# Fitting an antibody to an actinomycete monooxygenase

This site on a monooxygenase from Actinomycetes poses a mixed chemical problem. Its helices and strands place hydrophobic side chains beside polar groups and charges of both signs. A binder must cover the greasy surface while compensating any polar group it strips of water.

Target sequence: MSVEDTPDASEITFVNRFTVHAEPEEFERVFADTAAFMTRQPGFVQHTLVRHAVKPDSYVNIARWRSEADLQLAVRQPEFQAHAAVLRTVSTSEPNVYRPVQERVSGGDGPGGR

Starting antibody Fv: VH: QVQLQESGPGLVKPSETLSLTCTVSGFDVFYKNLHWVRQAPGKGLEWLGVIANFGETKYNTPFTSRLTISVDTSKNQFSLKLSSVTAADTAVYYCAREFDGAFLHWGQGTLVTVSS VL: EIVLTQSPDFQSVTPKEKVTITCRASQSVSKLLHWYQQKPDQSPKLLIKHASELESGIPSRFSGSGSGTDFTLTINSLEAEDAATYYCQQHKNSPWTFGQGTKLEIK

A model of the two together, with the target as the first chain:
């Protein structure tokens, strides 16, 4: 019986940096609606939306997907397109796709738990 | 290294369709906001439209019935089609990549002349 | 549509002088305004983004300021290679728009 201790070869980390030009609370509400859609999509794993510690108009969404193909299917849906259009009224963004090469979790179930 | 390069016919007849392609290297066209901007001879810059990351398009108001911007992710290209052209559409056409609302990377531009 | 009006349209300038170009928006664009330099037969080049952020590789003699409707591009100690046309651009509202341009020539 083998144990996998590396990320799935097809998994991607999607990193989207936002520059917000509306009130932060409005951006966060609009983003939450988008995230609610994305969390229901096949292949979604998890995300964290973070705000820059010093620059109040700078946010990053860090999301994991089982594959880039799953991400692309999700973002091509008309419902996502509607959410993205609303996000563009309050922000600009710079998305990038990464492949994980190292991953660690402190304590608990340990790094191999994936 | 990021590069954008416009290509297409330099001469188009009135009433026909102007068709241009921007070939991109250094980034994936699907994930970036990609714009077309033109400049008539001796005139200023005019924004035509955008294909946003993930494929949504927006066009400047005068062009909504004539302009199509699209991507070809397999060739890492995006394109412009402008139908029913007149002499007023004679311009240098630029493709550009947006970064936070600004046009950071530009192609070198291609002159398109509309003439019979 | 947000109209951007630059001033002046044209200015003849002397090297080492301080040059100021203004851009006025017909309604507030917050800080969502950018500046470009365009030399003859060349593509525009981004100088300043978000009103005041100098783009990497641009000489420090260029600076920008303003918010809302009134914006300024400043060139401290003009160099001969700064002869060009300068444009402001906003992205607050679609359609995105440019100013009409300001042409600087060296005396």
């Amino acid at each position: 019986m083998s144990v996998e201790d590396t990320p799935d070869a097809s998994e991607i980390t999607f990193v989207n940096r936002f520059t917000v030009h509306a009130e932060p609370e409005e951006f966060e509400r609009v983003f939450a609606d988008t995230a609610a859609f994305m969390t229901r999509q096949p292949g979604f794993v998890q995300h964290t939306l973070v705000r820059h510690a010093v620059k109040p108009d700078s946010y990053v969404n860090i999301a994991r997907w089982r594959s880039e193909a799953d991400l692309q299917l999700a973002v091509r849906q008309p419902e996502f397109q509607a959410h993205a259009a609303v996000l563009r009224t309050v922000s600009t963004s710079e998305p990038n796709v990464y492949r994980p090469v190292q991953e660690r979790v402190s304590g608990g179930d340990g790094p191999g738990g994936r | 290294q990021v590069q954008l390069q416009e290509s297409g016919p330099g001469l188009v007849k009135p009433s026909e369709t102007l068709s241009l392609t921007c070939t991109v290297s250094g980034f994936d066209v699907f994930y970036k906001n990609l714009h077309w901007v033109r400049q008539a001879p001796g005139k200023g810059l005019e924004w035509l439209g955008v294909i946003a990351n993930f494929g949504e398009t927006k066009y400047n108001t005068p062009f909504t019935s004539r302009l199509t911007i699209s991507v070809d992710t397999s060739k890492n290209q995006f394109s412009l089609k402008l139908s029913s052209v007149t002499a007023a559409d004679t311009a240098v056409y630029y493709c550009a990549r947006e970064f936070d609302g600004a046009f950071l990377h530009w192609g070198q531009g291609t002159l398109v002349t509309v003439s019979s | 549509e947000i109209v951007l009006t630059q001033s002046p349209d044209f200015q003849s300038v002397t090297p080492k002088e301080k040059v100021t170009i203004t851009c006025r928006a017909s309604q507030s664009v917050s800080k969502l305004l950018h500046w470009y330099q365009q030399k003859p037969d060349q593509s525009p080049k981004l100088l300043i983004k978000h009103a005041s952020e100098l783009e990497s590789g641009i000489p420090s003699r260029f600076s920008g300021s303003g918010s809302g409707t009134d914006f300024t591009l400043t060139i401290n100690s003009l160099e001969a290679e700064d002869a060009a046309t300068y444009y402001c651009q906003q992205h607050k509202n679609s359609p995105w728009t440019f100013g009409q341009g300001t042409k600087l020539e060296i005396k």

All structures and binding effects described here are computed predictions, not measurements. Binder residues are marked HC (heavy chain) or LC (light chain), and unmarked residues belong to the target. Numbering runs sequentially along each chain and follows no antibody scheme. Each round makes its swaps on the best design so far and is judged against it.

## The strand face and its neighbouring helices

Q: What does HC Lys32Gln, in CDR-H1, do to the starting design?

A: It is predicted to destabilize the complex, so lysine stays. Lysine forms a salt bridge with target Glu94 and hydrogen bonds to Asn96 and the Pro95 backbone. The shorter, neutral glutamine holds no lasting contact, suggesting that this strand calls for reach and positive charge.

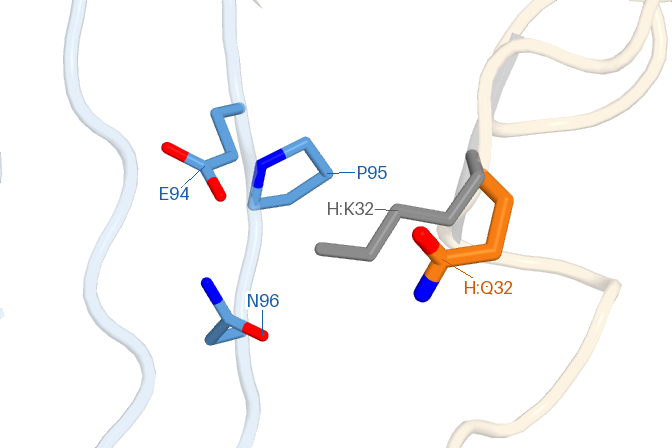
HC Lys32Gln beside Glu94, Pro95 and Asn96, with the old side chain gray, the new one orange and target residues blue. Throughout, dashed lines are the polar contacts of just the one model drawn; the text counts only contacts that most of the models share.

Q: How does HC Ala52Gln fare in CDR-H2?

A: Predicted stability is about the same, and alanine stays. Both side chains rest against Arg88. Glutamine adds a hydrogen bond to it, while HC Glu56 loses touch with Ala85. The new bond may merely replace one to water.

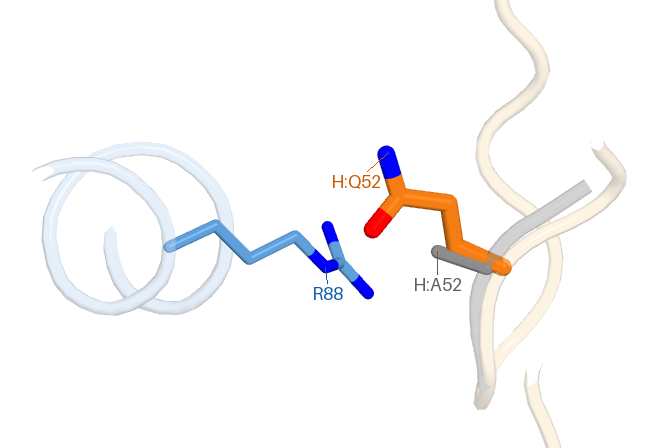
HC Ala52Gln beside target Arg88.

Q: What happens when HC Phe54Ser and HC Gly55His are combined in that loop?

A: The pair is predicted to destabilize the complex greatly and is dropped. Phenylalanine nestles among Phe14, Val75, Phe80 and Pro95, while glycine grazes Gln81. The variant cannot be placed reliably on the target. Lost hydrophobic packing is a plausible cause, but the two swaps cannot be separated.

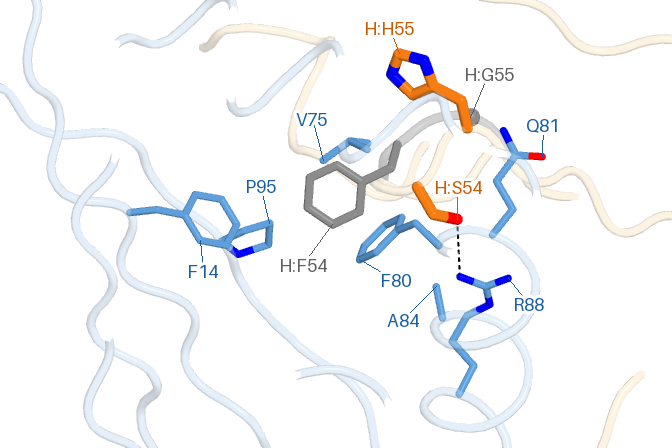
HC Phe54Ser and HC Gly55His near target Phe14, Val75, Phe80, Gln81 and Pro95.

Q: What about HC Asn53Val in CDR-H2 with HC Arg97His in CDR-H3?

A: Together they are predicted to destabilize the complex, and neither is kept. Valine still meets Pro95 but loses asparagine's hydrogen bonds to Arg88 and Ser93. Histidine gives up arginine's salt bridge to Glu94, and HC Lys32 loses its polar contacts too. Either swap could be responsible.

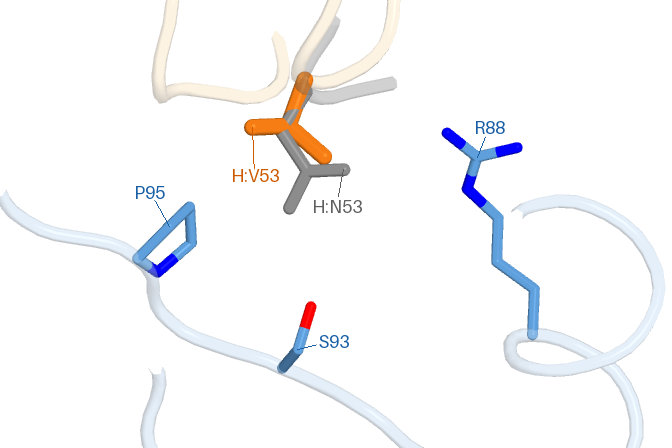
HC Asn53Val with target Arg88, Ser93 and Pro95.

Q: What follows from HC Gly101Tyr in CDR-H3?

A: A large destabilization is predicted, so glycine remains. Where glycine only brushes Thr92, tyrosine lies against His21, Ser91 and Thr92. However, neighbouring HC Asp100 loses its salt bridge to Arg17 and hydrogen bond to Thr92. The loop may need glycine's small size or flexibility.

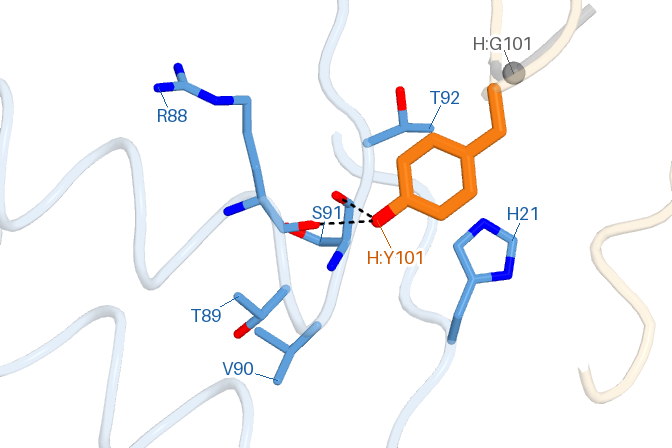
HC Gly101Tyr near target His21, Ser91 and Thr92.

Q: Back in CDR-H2, what does HC Ala52Phe do?

A: It is predicted to stabilize the complex and is carried forward. Like alanine, phenylalanine contacts Arg88, but its ring offers a broader surface and possibly a cation–π interaction. The gain comes even though HC Asn53 loses its hydrogen bonds to Arg88 and HC Glu56 leaves Ala85.

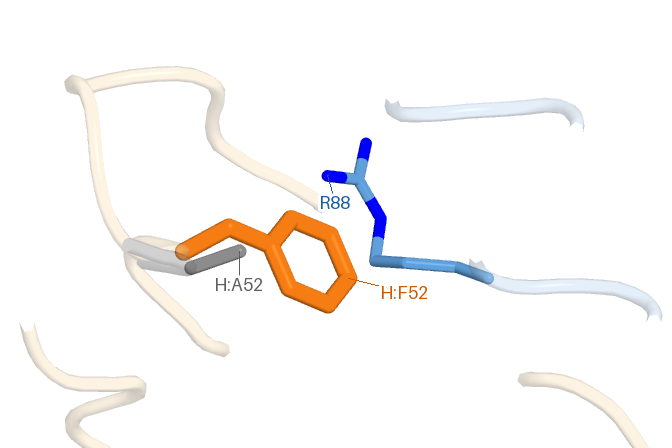
HC Ala52Phe next to target Arg88.

Q: How do HC Glu56Arg in CDR-H2 and HC Gly101Asn in CDR-H3 fare together?

A: They are predicted to destabilize the complex and are discarded. Arginine trades glutamate's salt bridge with Arg88 for contact with Gln81, while asparagine gains packing and a hydrogen bond at Thr92. The cost could lie in the charge reversal, the loss of glycine, or both.

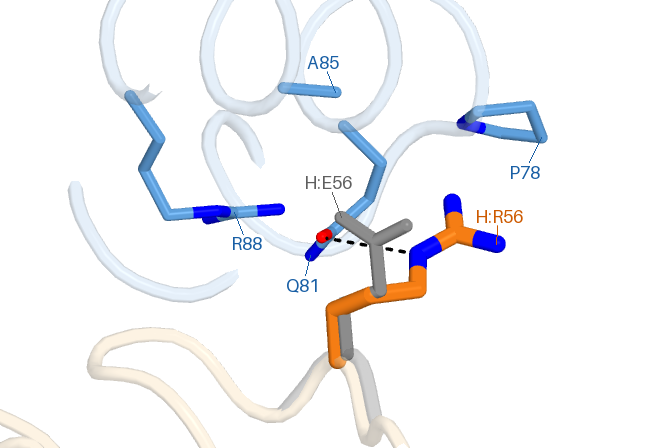
HC Glu56Arg near target Gln81, Ala85 and Arg88.

Q: What is the effect of lengthening an amide in CDR-H2 with HC Asn53Gln?

A: The swap is predicted to stabilize the complex and joins the best design so far. Glutamine keeps the Ser93 hydrogen bond and Pro95 packing, and also bonds to the Ser93 backbone. The HC Asp100 backbone gains a bond to Glu94, although this brings two acids close. The extra methylene probably helps the amide reach the strand.

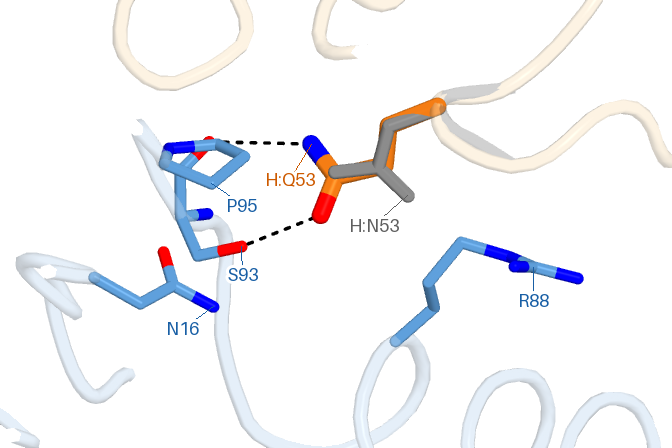
HC Asn53Gln with target Asn16, Arg88, Ser93 and Pro95.

## The hydrophobic patch and its rim

Q: What does adding a hydroxyl through HC Phe54Tyr change?

A: Predicted stability hardly moves, so phenylalanine stays. Both rings sit against Phe14, Val75 and Phe80, and both residues hydrogen bond to Gln81 through their backbone. The hydroxyl appears to be tolerated without finding a target partner.

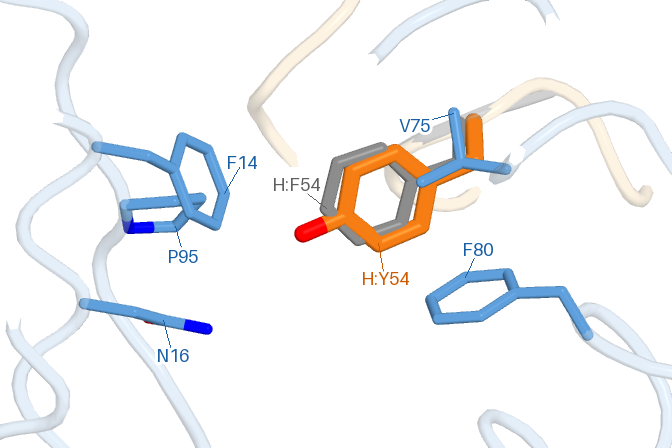
HC Phe54Tyr among target Phe14, Val75 and Phe80.

Q: And HC Glu56Ser, further along CDR-H2?

A: The complex is predicted to be about as stable, and glutamate is retained. Serine exchanges the Arg88 salt bridge for a hydrogen bond to Gln81, while HC Tyr31 gains packing against Glu68. These changes may roughly cancel.

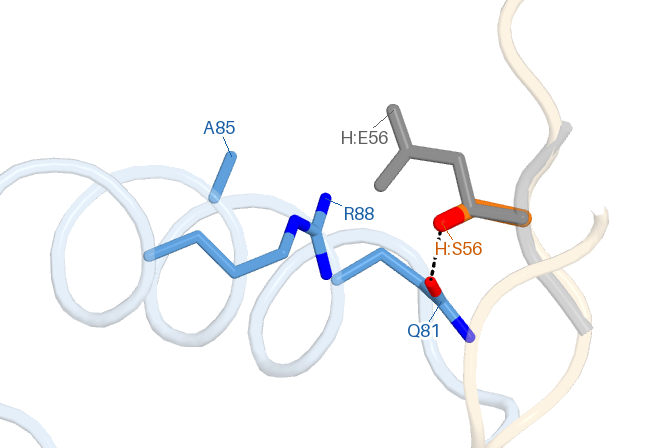
HC Glu56Ser beside target Gln81, Ala85 and Arg88.

Q: How does the aromatic-to-aliphatic swap HC Phe54Leu turn out?

A: It is predicted to destabilize the complex strongly and is rejected. Leucine still touches Phe14, Val75 and Phe80, but the backbone bond to Gln81 disappears, as does the HC Asp100 bridge to Arg17. Since tyrosine is tolerated, this patch seems to prefer a broad, flat ring.

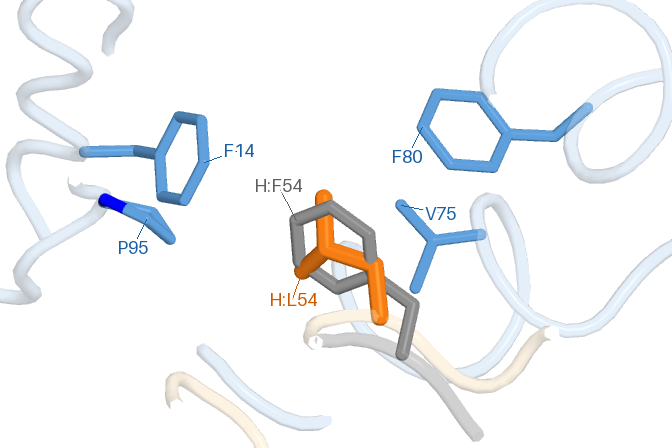
HC Phe54Leu among target Phe14, Val75, Phe80 and Pro95.

## The flanks around His21 and Glu68

Q: What does LC His91Asn do in CDR-L3?

A: It leaves predicted stability essentially unchanged and is not adopted. Histidine skims target His21 and Thr92, and asparagine skims only Thr92. Such marginal contacts probably contribute little.

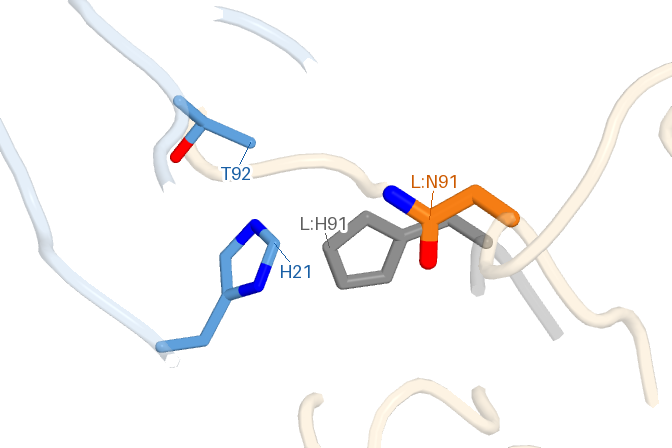
LC His91Asn near target His21 and Thr92.

Q: What comes of pairing HC Asp28Arg with HC Lys32Arg in CDR-H1?

A: This round is predicted to stabilize the complex, and both swaps are kept. HC Arg28 forms a salt bridge with Glu68, where aspartate had set like charges close together. HC Arg32 preserves lysine's bonds to Glu94, Pro95 and Asn96 and adds packing against Glu94, though HC Gln53 loses its bond to the Ser93 backbone. Turning repulsion into attraction plausibly helps, but neither swap is tested alone.

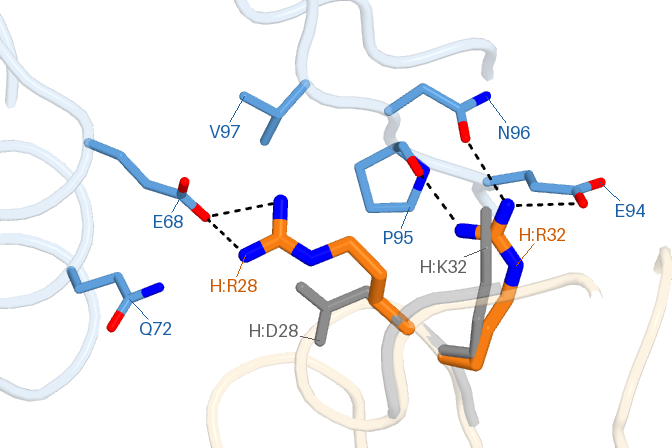
HC Asp28Arg and HC Lys32Arg with target Glu68, Glu94, Pro95 and Asn96.

Q: What about HC Tyr31Thr in CDR-H1 with HC Gly55Asp in CDR-H2?

A: The prediction is a severe destabilization, so both are dropped. Tyrosine covers Phe14, Pro95 and Val97 and hydrogen bonds to Glu68 and Gln72, while glycine lightly touches Gln81. No dependable arrangement emerges for the variant. Threonine may be too short for tyrosine's roles, but replacing glycine could also disturb its loop.

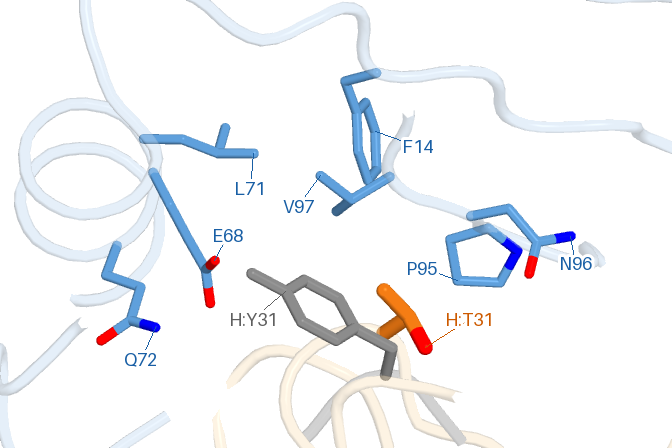
HC Tyr31Thr near target Phe14, Glu68, Gln72, Pro95 and Val97.

Q: How does HC Val29Ile fare in CDR-H1?

A: It is predicted to be roughly neutral, and valine stays. Neither residue makes persistent contact with the target, so the added carbon presumably has little to offer the interface.

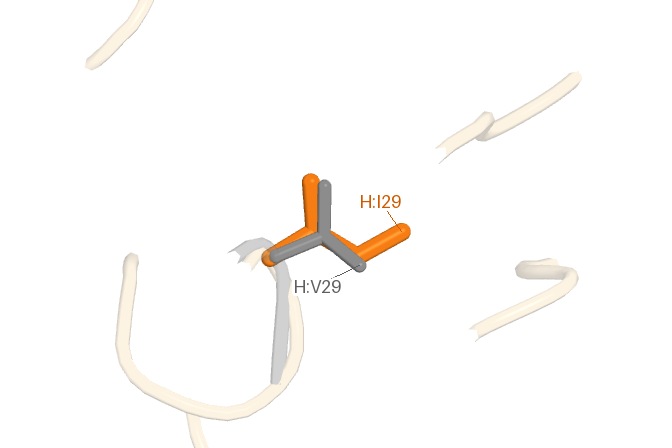
HC Val29Ile, with no target residue near enough to be drawn.

## Around Arg88 and the adjoining strand

Q: What is the effect of HC Phe52Glu in CDR-H2?

A: It is predicted to destabilize the complex, so the ring remains. Glutamate keeps contact with Arg88 and forms a salt bridge to it, but HC Glu56 loses its own. Contacts with Thr19 and His21 also give way to ones with Thr92. The swap seems to sacrifice aromatic packing only to relocate a charge pair.

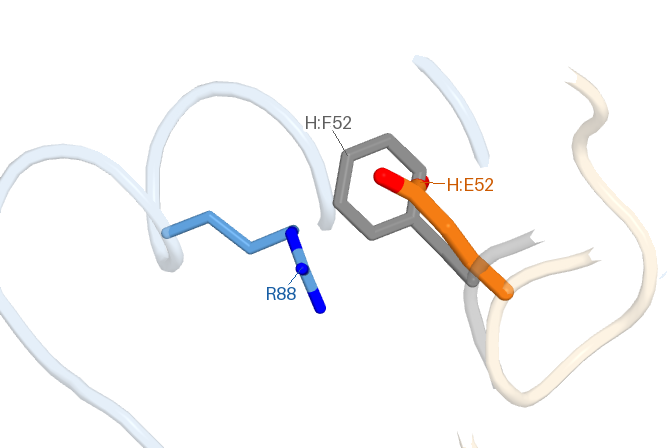
HC Phe52Glu beside target Arg88.

Q: What does HC Arg97His do on its own in CDR-H3?

A: Little change in stability is predicted, and arginine is retained. Its Glu94 salt bridge vanishes, along with binder contacts to Thr19 and His21, while HC Phe99 and HC Asp100 settle against Thr92. HC Arg32 may satisfy Glu94 adequately. This points toward valine as the costlier half of the earlier pair, although the surrounding design has since changed.

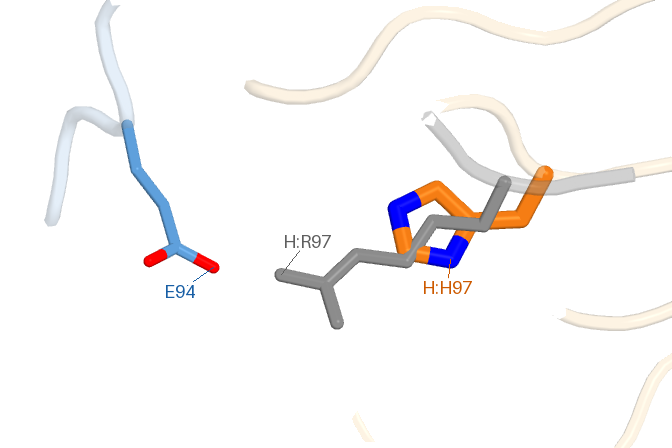
HC Arg97His next to target Glu94.

Q: What happens with HC Gln53Ile in CDR-H2?

A: The swap is predicted to destabilize the complex, and glutamine stays. Isoleucine still touches Pro95 but loses the hydrogen bond to Ser93, and HC Phe54 slips off Pro95. As with valine, a branched hydrocarbon seems a poor substitute for an amide here.

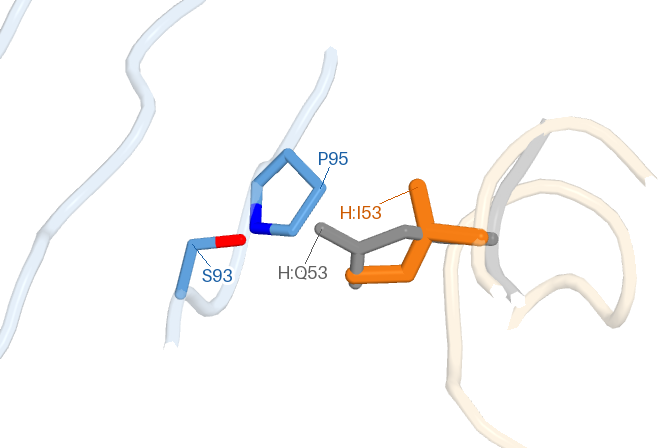
HC Gln53Ile with target Ser93 and Pro95.

## The whole interface

The best design overall carries HC Asp28Arg, HC Lys32Arg, HC Ala52Phe and HC Asn53Gln. Together they are predicted to stabilize the complex greatly relative to the start, and the interface is modelled with confidence.

Final design: VH: QVQLQESGPGLVKPSETLSLTCTVSGFRVFYRNLHWVRQAPGKGLEWLGVIFQFGETKYNTPFTSRLTISVDTSKNQFSLKLSSVTAADTAVYYCAREFDGAFLHWGQGTLVTVSS VL: EIVLTQSPDFQSVTPKEKVTITCRASQSVSKLLHWYQQKPDQSPKLLIKHASELESGIPSRFSGSGSGTDFTLTINSLEAEDAATYYCQQHKNSPWTFGQGTKLEIK

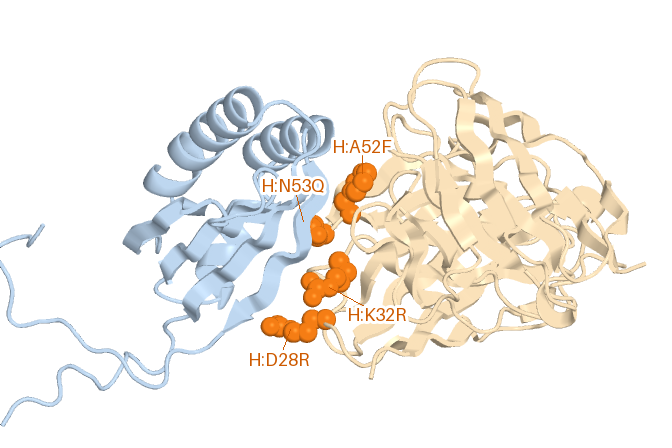
The whole final complex, with the target pale blue, the binder pale orange and side chains that differ from the start as orange spheres.

The predictions favor aromatic rings at HC 54, against Phe14, Val75 and Phe80, and at HC 52, against Arg88. HC Tyr31 supplies both packing and hydrogen bonds, though its contribution is never isolated. HC Phe30, never swapped, lies along Gln72, Val75 and Arg76.

Around these rings, the favored pattern is a long positive side chain at HC 32 for Glu94 and a glutamine at HC 53 for Ser93. Arginine at HC 28, facing Glu68, is favored in combination with HC Arg32. The salt bridges from HC 56 and HC 97 appear more dispensable.

The predictions argue against leucine at HC 54, glutamine at HC 32, branched hydrocarbons at HC 53, an acid in place of the HC 52 ring, and bulk at HC 101. HC Gly55 is safest left alone, although it is only ever changed alongside an aromatic residue. At this site, any new contact needs to be weighed against those its neighbours lose.